# Fitting a nanobody to a nattectin-like lectin

How can a binder cover exposed nonpolar side chains while satisfying the charges and backbone groups around them? That is the problem at this site on the galactose-specific lectin nattectin-like from Thalassophryne amazonica, where a helix bearing tryptophan and alanine lies beside loops rich in glutamate. All structures and binding effects described here come from computation rather than experiment.

Target sequence: MKLCSDHCCARCPYGWIRYGNRCYMFFYQQMTWAQAERYCTHRGGNLASIPDDGVLDFLRGYVYRVTGAYRQVWLGGHDAVEEGIWMWSNGDRFYFKKWAKGQPNNGGRGEHCMEMNYKGQYVNDTCCGQRRHFFCARNL

Starting nanobody: EVQLVESGGGLVQAGESLRLSCAASGSIAGFSKLGWYRQPPGKQREGVAAILSEGLALYAESVKGRFAISKANAKNTVYLQMNSLRPEDTAVYYCKVILGKTSYWGQGTQVTVSS

This is the structural model for those sequences.
């Protein structure tokens, strides 16, 4: 930081990995979506948003490399404020469209939250009260 | 069974603040979600803010940074602090509480913001 004048030279905190302009950290602990989001905010971040396919591929690949499987992982997407209106907990604009086939499809009155690696595939909505591993993200 | 009563609405000028209250007739300690919704004139009801059971507050993009949802456990009351109000915030505001699988709604309180 003191030796660089812009974000391209900044480094992530210990234990976080850099991809693009953000830092990511995988947590093997399984939590509800809200617990995971709070855990990330206590560390200066949020559950990870997916601004483009490159980030999604990076996160999937990382989980596979460190755990040996495409495990289900919380991401920062939710429709908890209004069902069907998806948002990122970190405030990024929600442009994501690469849901698993037939998703999002959780009906009923519960809030829904975004997970990756649904049935070994990309991204699904599910009940926010489920327990999953999670990725935190923060800015450099 | 829980009854919800909103209060604190009224007519204000753009840029001013209001605080809405939603008083519950019974305990809301076991809630899965507390929420505020609004219905602007001639439009469908839309979500404004929510508190999840873990205490996490979430907001619609249009109000983020201006509105704050909170609760007072001892009073069985949910609040919505609305700052920097704009004419487009004009609506009937409703509170909603989800206890288990059951949703409870209030009757609504009118907020009108004039320019």
């Amino acid at each position: 930081m003191k030796l660089c004048s812009d974000h391209c030279c900044a480094r992530c905190p210990y234990g976080w990995i850099r991809y693009g302009n953000r830092c990511y950290m995988f947590f093997y602990q399984q939590m509800t979506w809200a617990q995971a989001e709070r855990y990330c905010t206590h560390r200066g971040g949020n559950l990870a948003s997916i601004p483009d396919d490159g980030v999604l591929d990076f996160l999937r690949g990382y989980v596979y490399r460190v755990t040996g499987a495409y495990r289900q992982v919380w991401l920062g997407g939710h429709d908890a404020v209004e069902e069907g209106i998806w948002m990122w907990s970190n405030g990024d604009r929600f442009y994501f469209k690469k849901w698993a086939k037939g998703q999002p499809n959780n009906g009923g009155r519960g809030e829904h939250c975004m997970e990756m690696n649904y049935k070994g595939q990309y991204v699904n909505d599910t009940c926010c009260g489920q327990r999953r591993h999670f990725f935190c993200a923060r800015n450099l | 069974e829980v009854q919800l009563v909103e209060s604190g609405g009224g007519l204000v000028q753009a840029g001013e603040s209001l605080r809405l209250s939603c008083a519950a007739s019974g305990s809301i300690a076991g809630f899965s979600k507390l929420g505020w919704y609004r219905q602007p004139p001639g439009k469908q009801r839309e979500g404004v803010a929510a508190i999840l059971s873990e205490g996490l507050a979430l907001y619609a993009e249009s109000v983020k940074g201006r509105f704050a949802i909170s609760k007072a456990n001892a009073k069985n009351t949910v609040y919505l602090q609305m700052n920097s109000l704009r004419p487009e915030d004009t609506a009937v505001y409703y509170c909603k509480v989800i206890l288990g699988k059951t949703s409870y709604w209030g009757q609504g309180t009118q907020v009108t913001v004039s320019s």

Numbering is sequential along each chain, not by an antibody scheme. Substitutions always belong to the binder, and each round alters the template, the best design so far.

Initially, binder L52, E54 and L56 in CDR2 meet the target helix, and binder L58 rests against target H78. Binder K33 in CDR1 hydrogen-bonds to the backbone of target A80, while the backbone of framework G47 bonds to target E82.

## Round 1: A29→S, K33→H

What follows from a serine and a histidine in CDR1? Predicted binding is greatly reduced. Binder A29 has no stable contact to lose, whereas K33 bonds to the backbone of target A80. The shorter histidine might not reach it, but the variant has no reliable pose to show this.

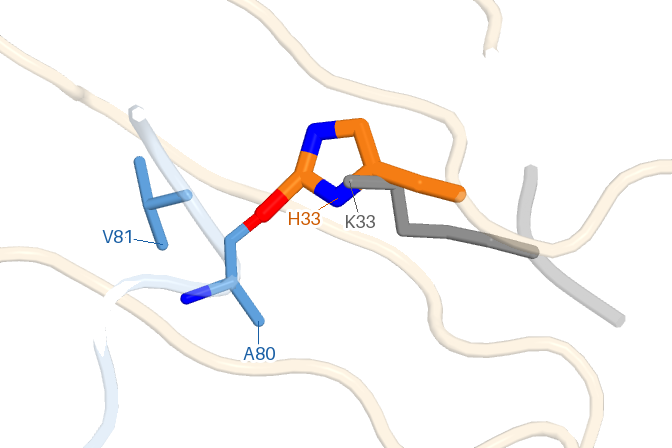
K33→H near target A80 and V81, with the old side chain gray, the new one orange and target residues blue. Each close-up shows one of several predicted models, with close polar atoms joined by dashes; the text follows the consensus of the predictions, so the two can differ.

## Round 2: K33→I, E54→Y, L58→M

Can the interface take a less polar set of side chains? The variant underperforms badly in silico, and its placement is uncertain. Isoleucine cannot donate lysine's hydrogen bond to target A80. Tyrosine puts a bulky ring where binder E54 bonds to target T32 and touches A34 and Q35. Either could matter, as could the methionine.

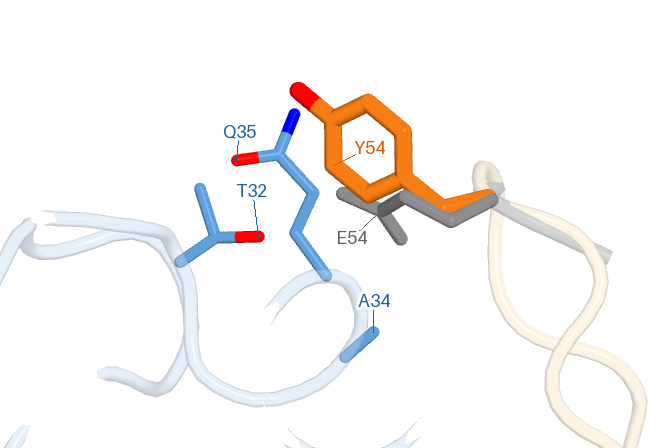
E54→Y, laid onto the template's pose, with target T32, A34 and Q35.

## Round 3: K33→Y, L58→M

What if tyrosine accompanies that methionine? This design is predicted to bind far more weakly, with no dependable pose. Tyrosine can donate a hydrogen bond but lacks lysine's charge and flexibility. Methionine replaces the branched leucine lying against target H78, and the two effects cannot be separated.

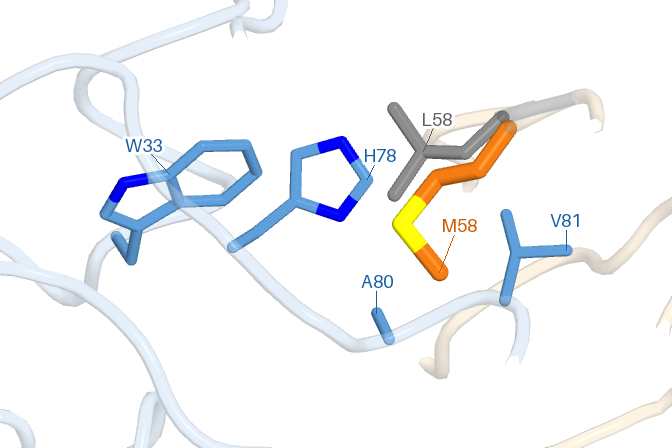
L58→M, superposed on the template's pose, with target W33, H78, A80 and V81.

## Round 4: L52→F, G100→S, T102→A

How does a ring in CDR2 fare alongside two CDR3 substitutions? Predicted binding is greatly improved. Binder L52 touches target W33 and A34, and F52 keeps these while reaching A80 and E111. Binder K33 also settles against target A80, and binder L56 against target R38.

In CDR3, S100 makes no lasting contact and A102 only grazes target R109. A broad ring bridging helix and loops is therefore the likeliest explanation, though it is not tested alone. All three substitutions enter the template.

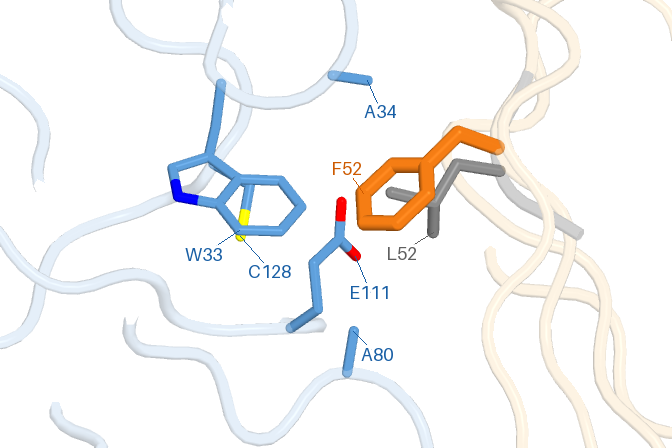
L52→F among target W33, A34, A80, E111 and C128.

## Round 5: K33→H, S53→N, K101→R

What does one substitution in each CDR do to this template? The combination is expected to reduce affinity sharply, and no trustworthy complex emerges. In the template, binder K33 touches target A80 and E111, K101 bonds through its backbone to target R109, and S53 has no steady partner. Both lysine positions are thus plausible sources of the loss.

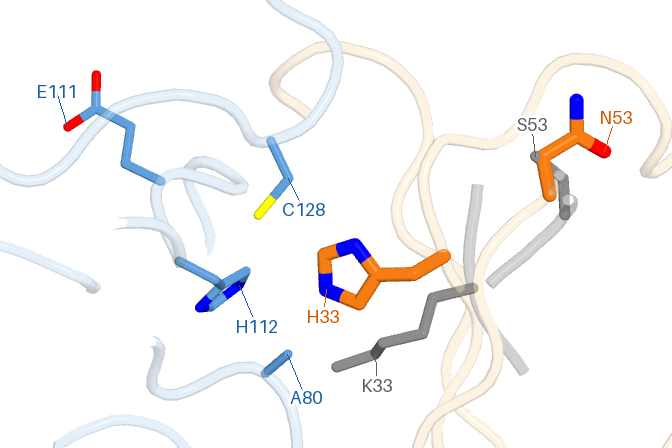
K33→H and S53→N with target A80, E111, H112 and C128.

## Round 6: A29→S, S53→N

What happens with just these two small polar substitutions, in CDR1 and CDR2? The variant outperforms the template in silico. Neither position holds a steady target contact before or after, so contacts do not explain the gain. Both substitutions are carried forward, although each also appears in an earlier unsuccessful combination.

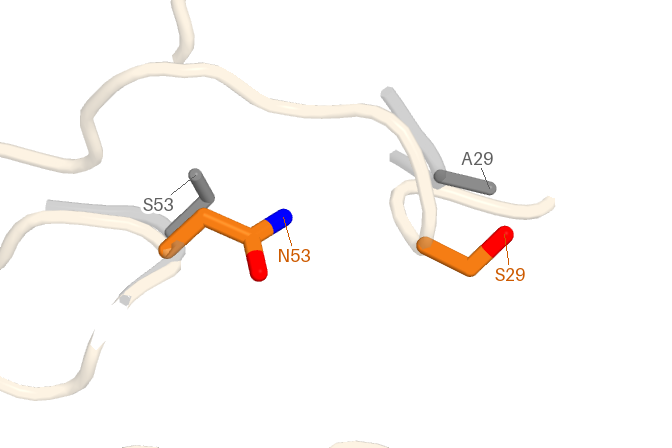
A29→S and S53→N, with no target residue close enough to be drawn.

## Round 7: S32→Y, L56→Y

Is there room for a tyrosine in both CDR1 and CDR2? Predicted binding drops steeply. Binder L56 lies across target W33, A34, E37 and R38. Y56 adds a hydrogen bond to E37 but leaves A34 and R38, and binder E54 also loses target A34. Binder Y32 gives up serine's faint contact with target E111. The new bond apparently cannot repay the poorer fit along the helix.

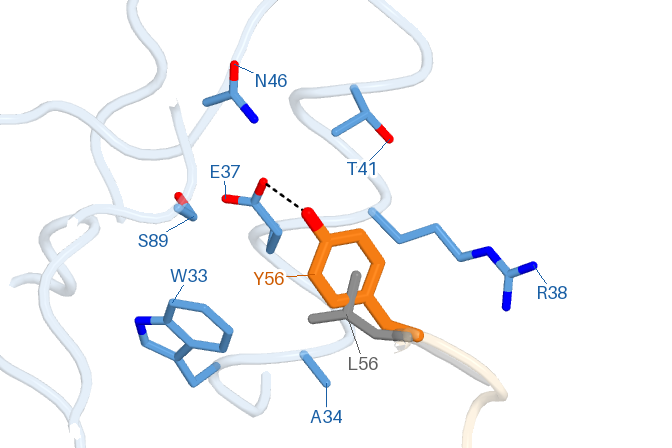
L56→Y with target W33, A34, E37, R38, T41, N46 and S89.

## Round 8: K33→H, L34→M, K101→R

How do the histidine and arginine behave with a methionine in CDR1? The design is predicted to bind much more weakly and cannot be placed reliably. Binder L34 has no regular target contact, K101 only brushes target R109, and K33 engages target A80 and E111. The K33→H and K101→R pair recurs from round 5, so neither can be blamed individually.

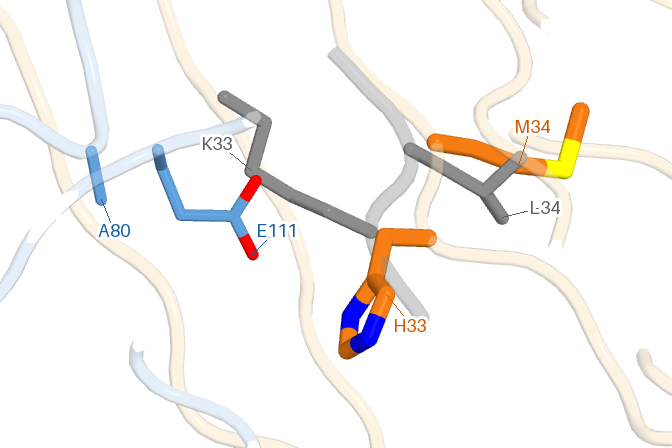
K33→H and L34→M, laid onto the template's pose, with target A80 and E111.

## Round 9: L58→V, Y59→F, A102→T

What comes of trimming two side chains and restoring a threonine? The result underperforms heavily in silico, without a credible pose. Binder L58 spans target W33 and H78, which valine may be too short to do. Binder Y59 barely reaches target V81 and M87, and A102 now has no steady contact, making position 58 the main suspect.

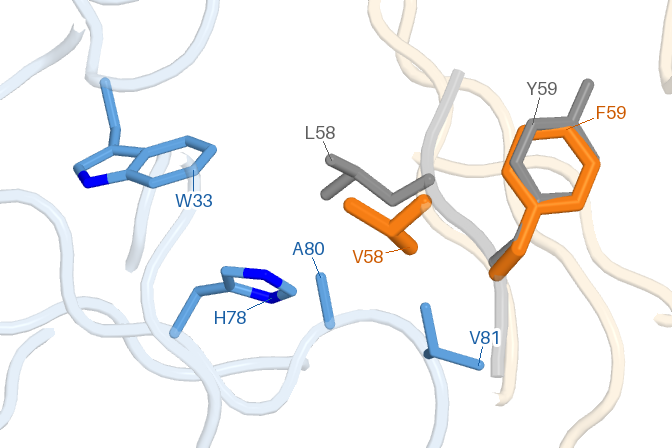
L58→V and Y59→F, superposed on the template's pose, with target W33, H78, A80 and V81.

## Round 10: S29→A, F52→L, K101→S

What if two positions revert and a CDR3 lysine becomes serine? Predicted binding is much reduced. Binder L52 keeps target W33 and A34 but loses the ring's reach to A80, E111 and C128. Binder L56 leaves target R38, and binder E61 leaves target M87. Contacts at binder positions 29 and 101 are unchanged, which supports, without proving, the value of phenylalanine.

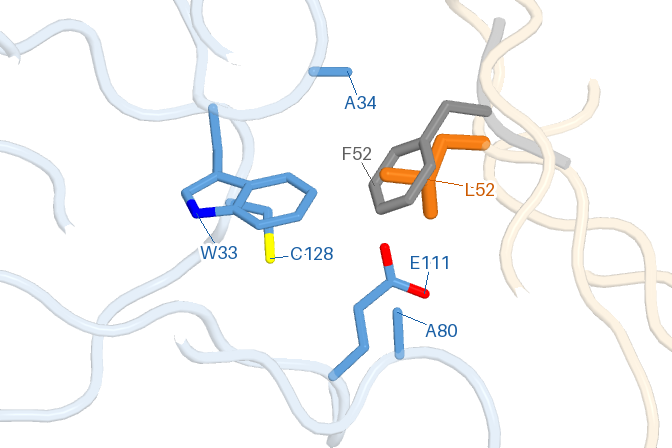
F52→L among target W33, A34, A80, E111 and C128.

## Round 11: K33→R, F52→N, Y59→V

Can arginine, asparagine and valine stand in for a lysine and two rings? Together they are expected to reduce affinity greatly, and the pose is unresolved. Arginine preserves the charge near target E111 but alters the hydrogen-bonding geometry. Small, polar asparagine seems a poor cover for target W33 and A34, while valine replaces a tyrosine only lightly engaged.

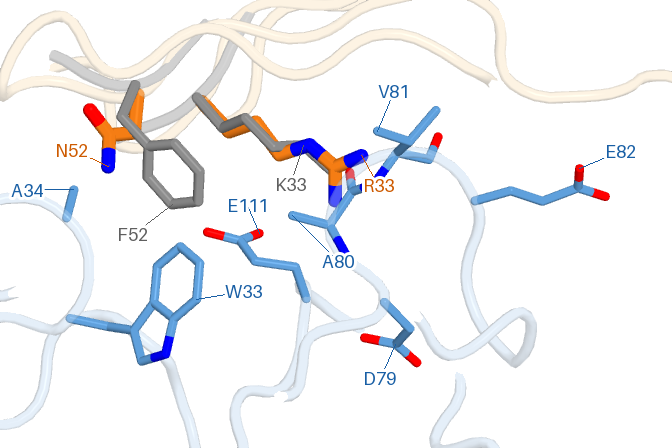
K33→R and F52→N, laid onto the template's pose, with target W33, A34, D79, A80, V81, E82 and E111.

## Round 12: K33→N, K101→Y

What is the effect of making both lysines neutral? The variant is predicted to bind far more weakly, with no settled placement. Asparagine may fall short of target A80 and E111, and tyrosine adds bulk near target R109. Removing positive charge beside acidic loops could also contribute.

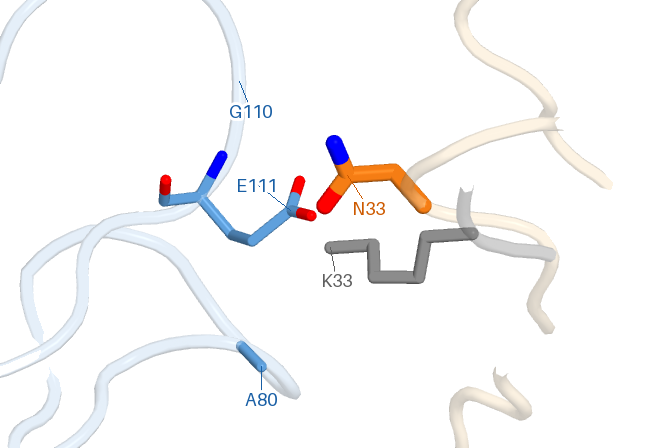
K33→N, superposed on the template's pose, with target A80, G110 and E111.

## Round 13: F52→M, E54→H, K101→D

How do two CDR2 substitutions combine with a charge reversal in CDR3? Predicted binding falls a long way, and the modelled complex is unreliable. Methionine lacks the flat face that binder F52 offers target W33, and histidine may not reproduce the bond from binder E54 to target T32. Aspartate's effect near target R109 is unknown.

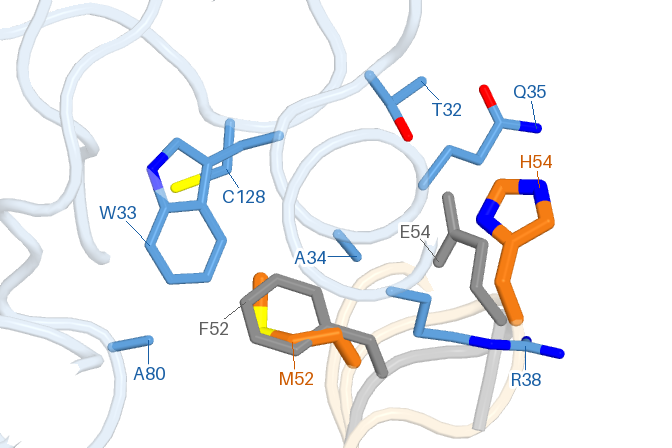
F52→M and E54→H with target T32, W33, A34, Q35, R38, A80 and C128.

## Round 14: F52→M, E54→S, Y59→F

What if the methionine comes with serine and phenylalanine instead? This version underperforms by a wide margin in silico. Binder M52 retains target A34, A80 and E111 but loses W33 and C128. Binder S54 keeps the backbone bond to target R38, which needs no particular side chain, yet loses the T32 bond and the Q35 contact.

Binder F59 grazes the same residues as tyrosine, while binder K33 leaves target E111 and binder E61 leaves target M87. Positions 52 and 54 probably share the cost.

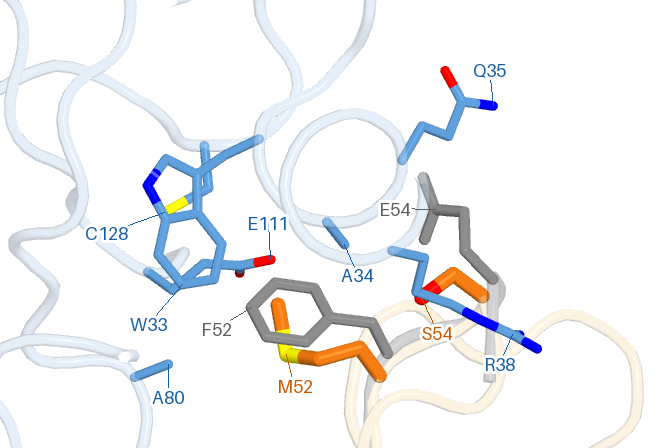
F52→M and E54→S with target W33, A34, Q35, R38, A80, E111 and C128.

## Round 15: E54→H, K101→W

With F52 in place, how do histidine and tryptophan fare? They are expected to reduce affinity substantially, and no convincing pose results. Histidine removes a carboxylate that bonds to target T32 and may suit the start of the helix. Tryptophan's bulk near target R109 is another possible cause.

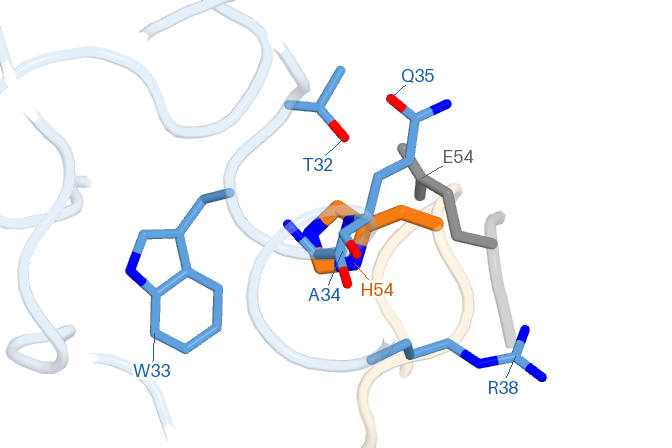
E54→H, laid onto the template's pose, with target T32, W33, A34, Q35 and R38.

## Round 16: E54→Q, L56→E, L58→F

What happens when the negative charge moves along CDR2 and a leucine becomes aromatic? Predicted binding is severely reduced, leaving the pose in doubt. Glutamine could still hydrogen-bond to target T32, but binder E56 would bring a charge against target W33 and close to acidic E37. Binder F58 might also crowd target H78.

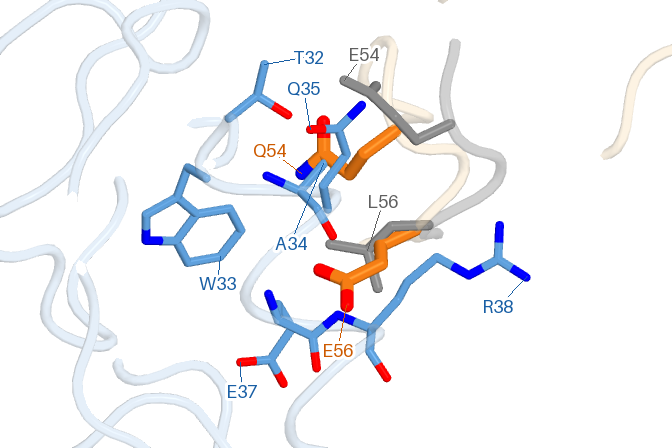
E54→Q and L56→E, superposed on the template's pose, with target T32, W33, A34, Q35, E37 and R38.

## Round 17: A50→G, L58→Y

Can shrinking one CDR2 residue accommodate enlarging another? The pair is predicted to bind much more weakly, with no secure pose. Glycine removes a methyl group just touching target A80 and V81 and may loosen the backbone. Tyrosine may fit against target W33 and H78 less well than leucine.

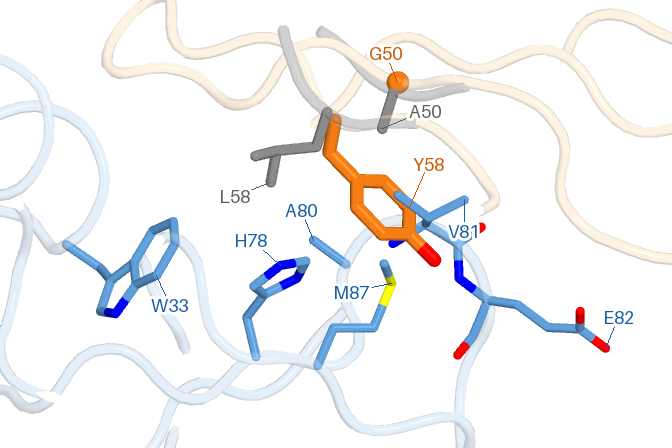
L58→Y and A50→G, laid onto the template's pose, with target W33, H78, A80, V81, E82 and M87.

## Round 18: K33→H, L34→M, I98→V

How does the CDR1 pair from round 8 behave with a smaller CDR3 side chain? Predicted binding is improved, and all three substitutions are kept. Binder H33 gives up lysine's hydrogen bond and E111 contact, lying instead against target A80 and H112. Binder V98 grazes target G110 and H112 rather than G110 and E111, and M34 has no steady contact.

Binder Y37 now touches target E82 and bonds to the backbone of E83, and binder A50 closes on target A80. Binder E54 loses target Q35, and binder E61 loses target M87.

Histidine is therefore acceptable at position 33 in this setting. The contrast with round 8 could reflect valine making room, the retention of K101, or both.

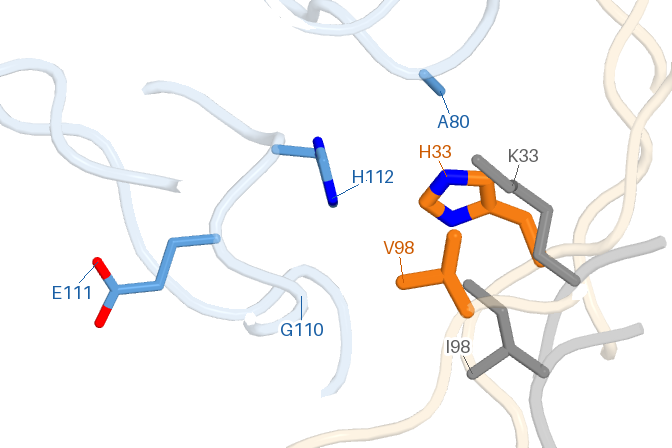
K33→H and I98→V with target A80, G110, E111 and H112.

## The resulting design

The round 18 design is the best overall. It far outperforms the starting nanobody in silico, and its interface is modelled with confidence.

Final sequence: EVQLVESGGGLVQAGESLRLSCAASGSISGFSHMGWYRQPPGKQREGVAAIFNEGLALYAESVKGRFAISKANAKNTVYLQMNSLRPEDTAVYYCKVVLSKASYWGQGTQVTVSS

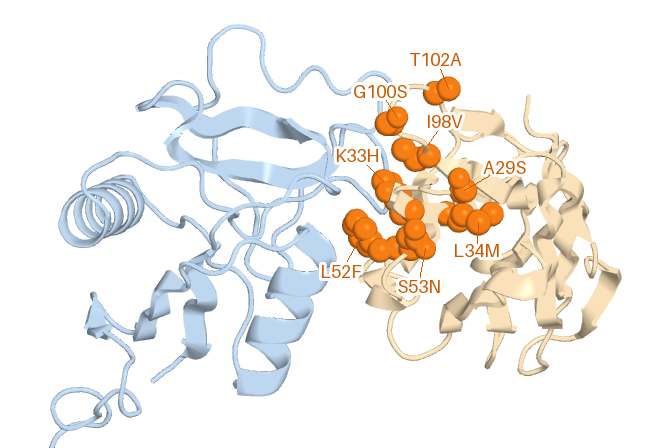
The final complex, with the target pale blue, the binder pale orange and side chains that differ from the start as orange spheres.

## What this target wants

The predictions favor a nonpolar CDR2 surface around target W33. Binder position 52 appears to suit phenylalanine, which in the final model spans target W33, A34, A80, C113 and C128. Leucines suit binder position 56, along the helix, and position 58, against target W33 and H78. Binder A50 fits against target A80 and V81.

Polar groups border this patch. Binder E54 hydrogen-bonds to target T32, and the backbones of binder E54 and G55 bond to target R38. At the acidic loop, binder G47 and Y37 engage target E82 and E83, and binder K96 forms a salt bridge with E83. Binder position 33 takes lysine, or histidine in the company of M34, V98 and K101.

The predictions disfavor designs with smaller side chains at binder position 52, tyrosine or glutamate at 56, or replacements for E54, L58 or K101. Every such change comes bundled with others, so these are cautions about combinations rather than rules for single residues.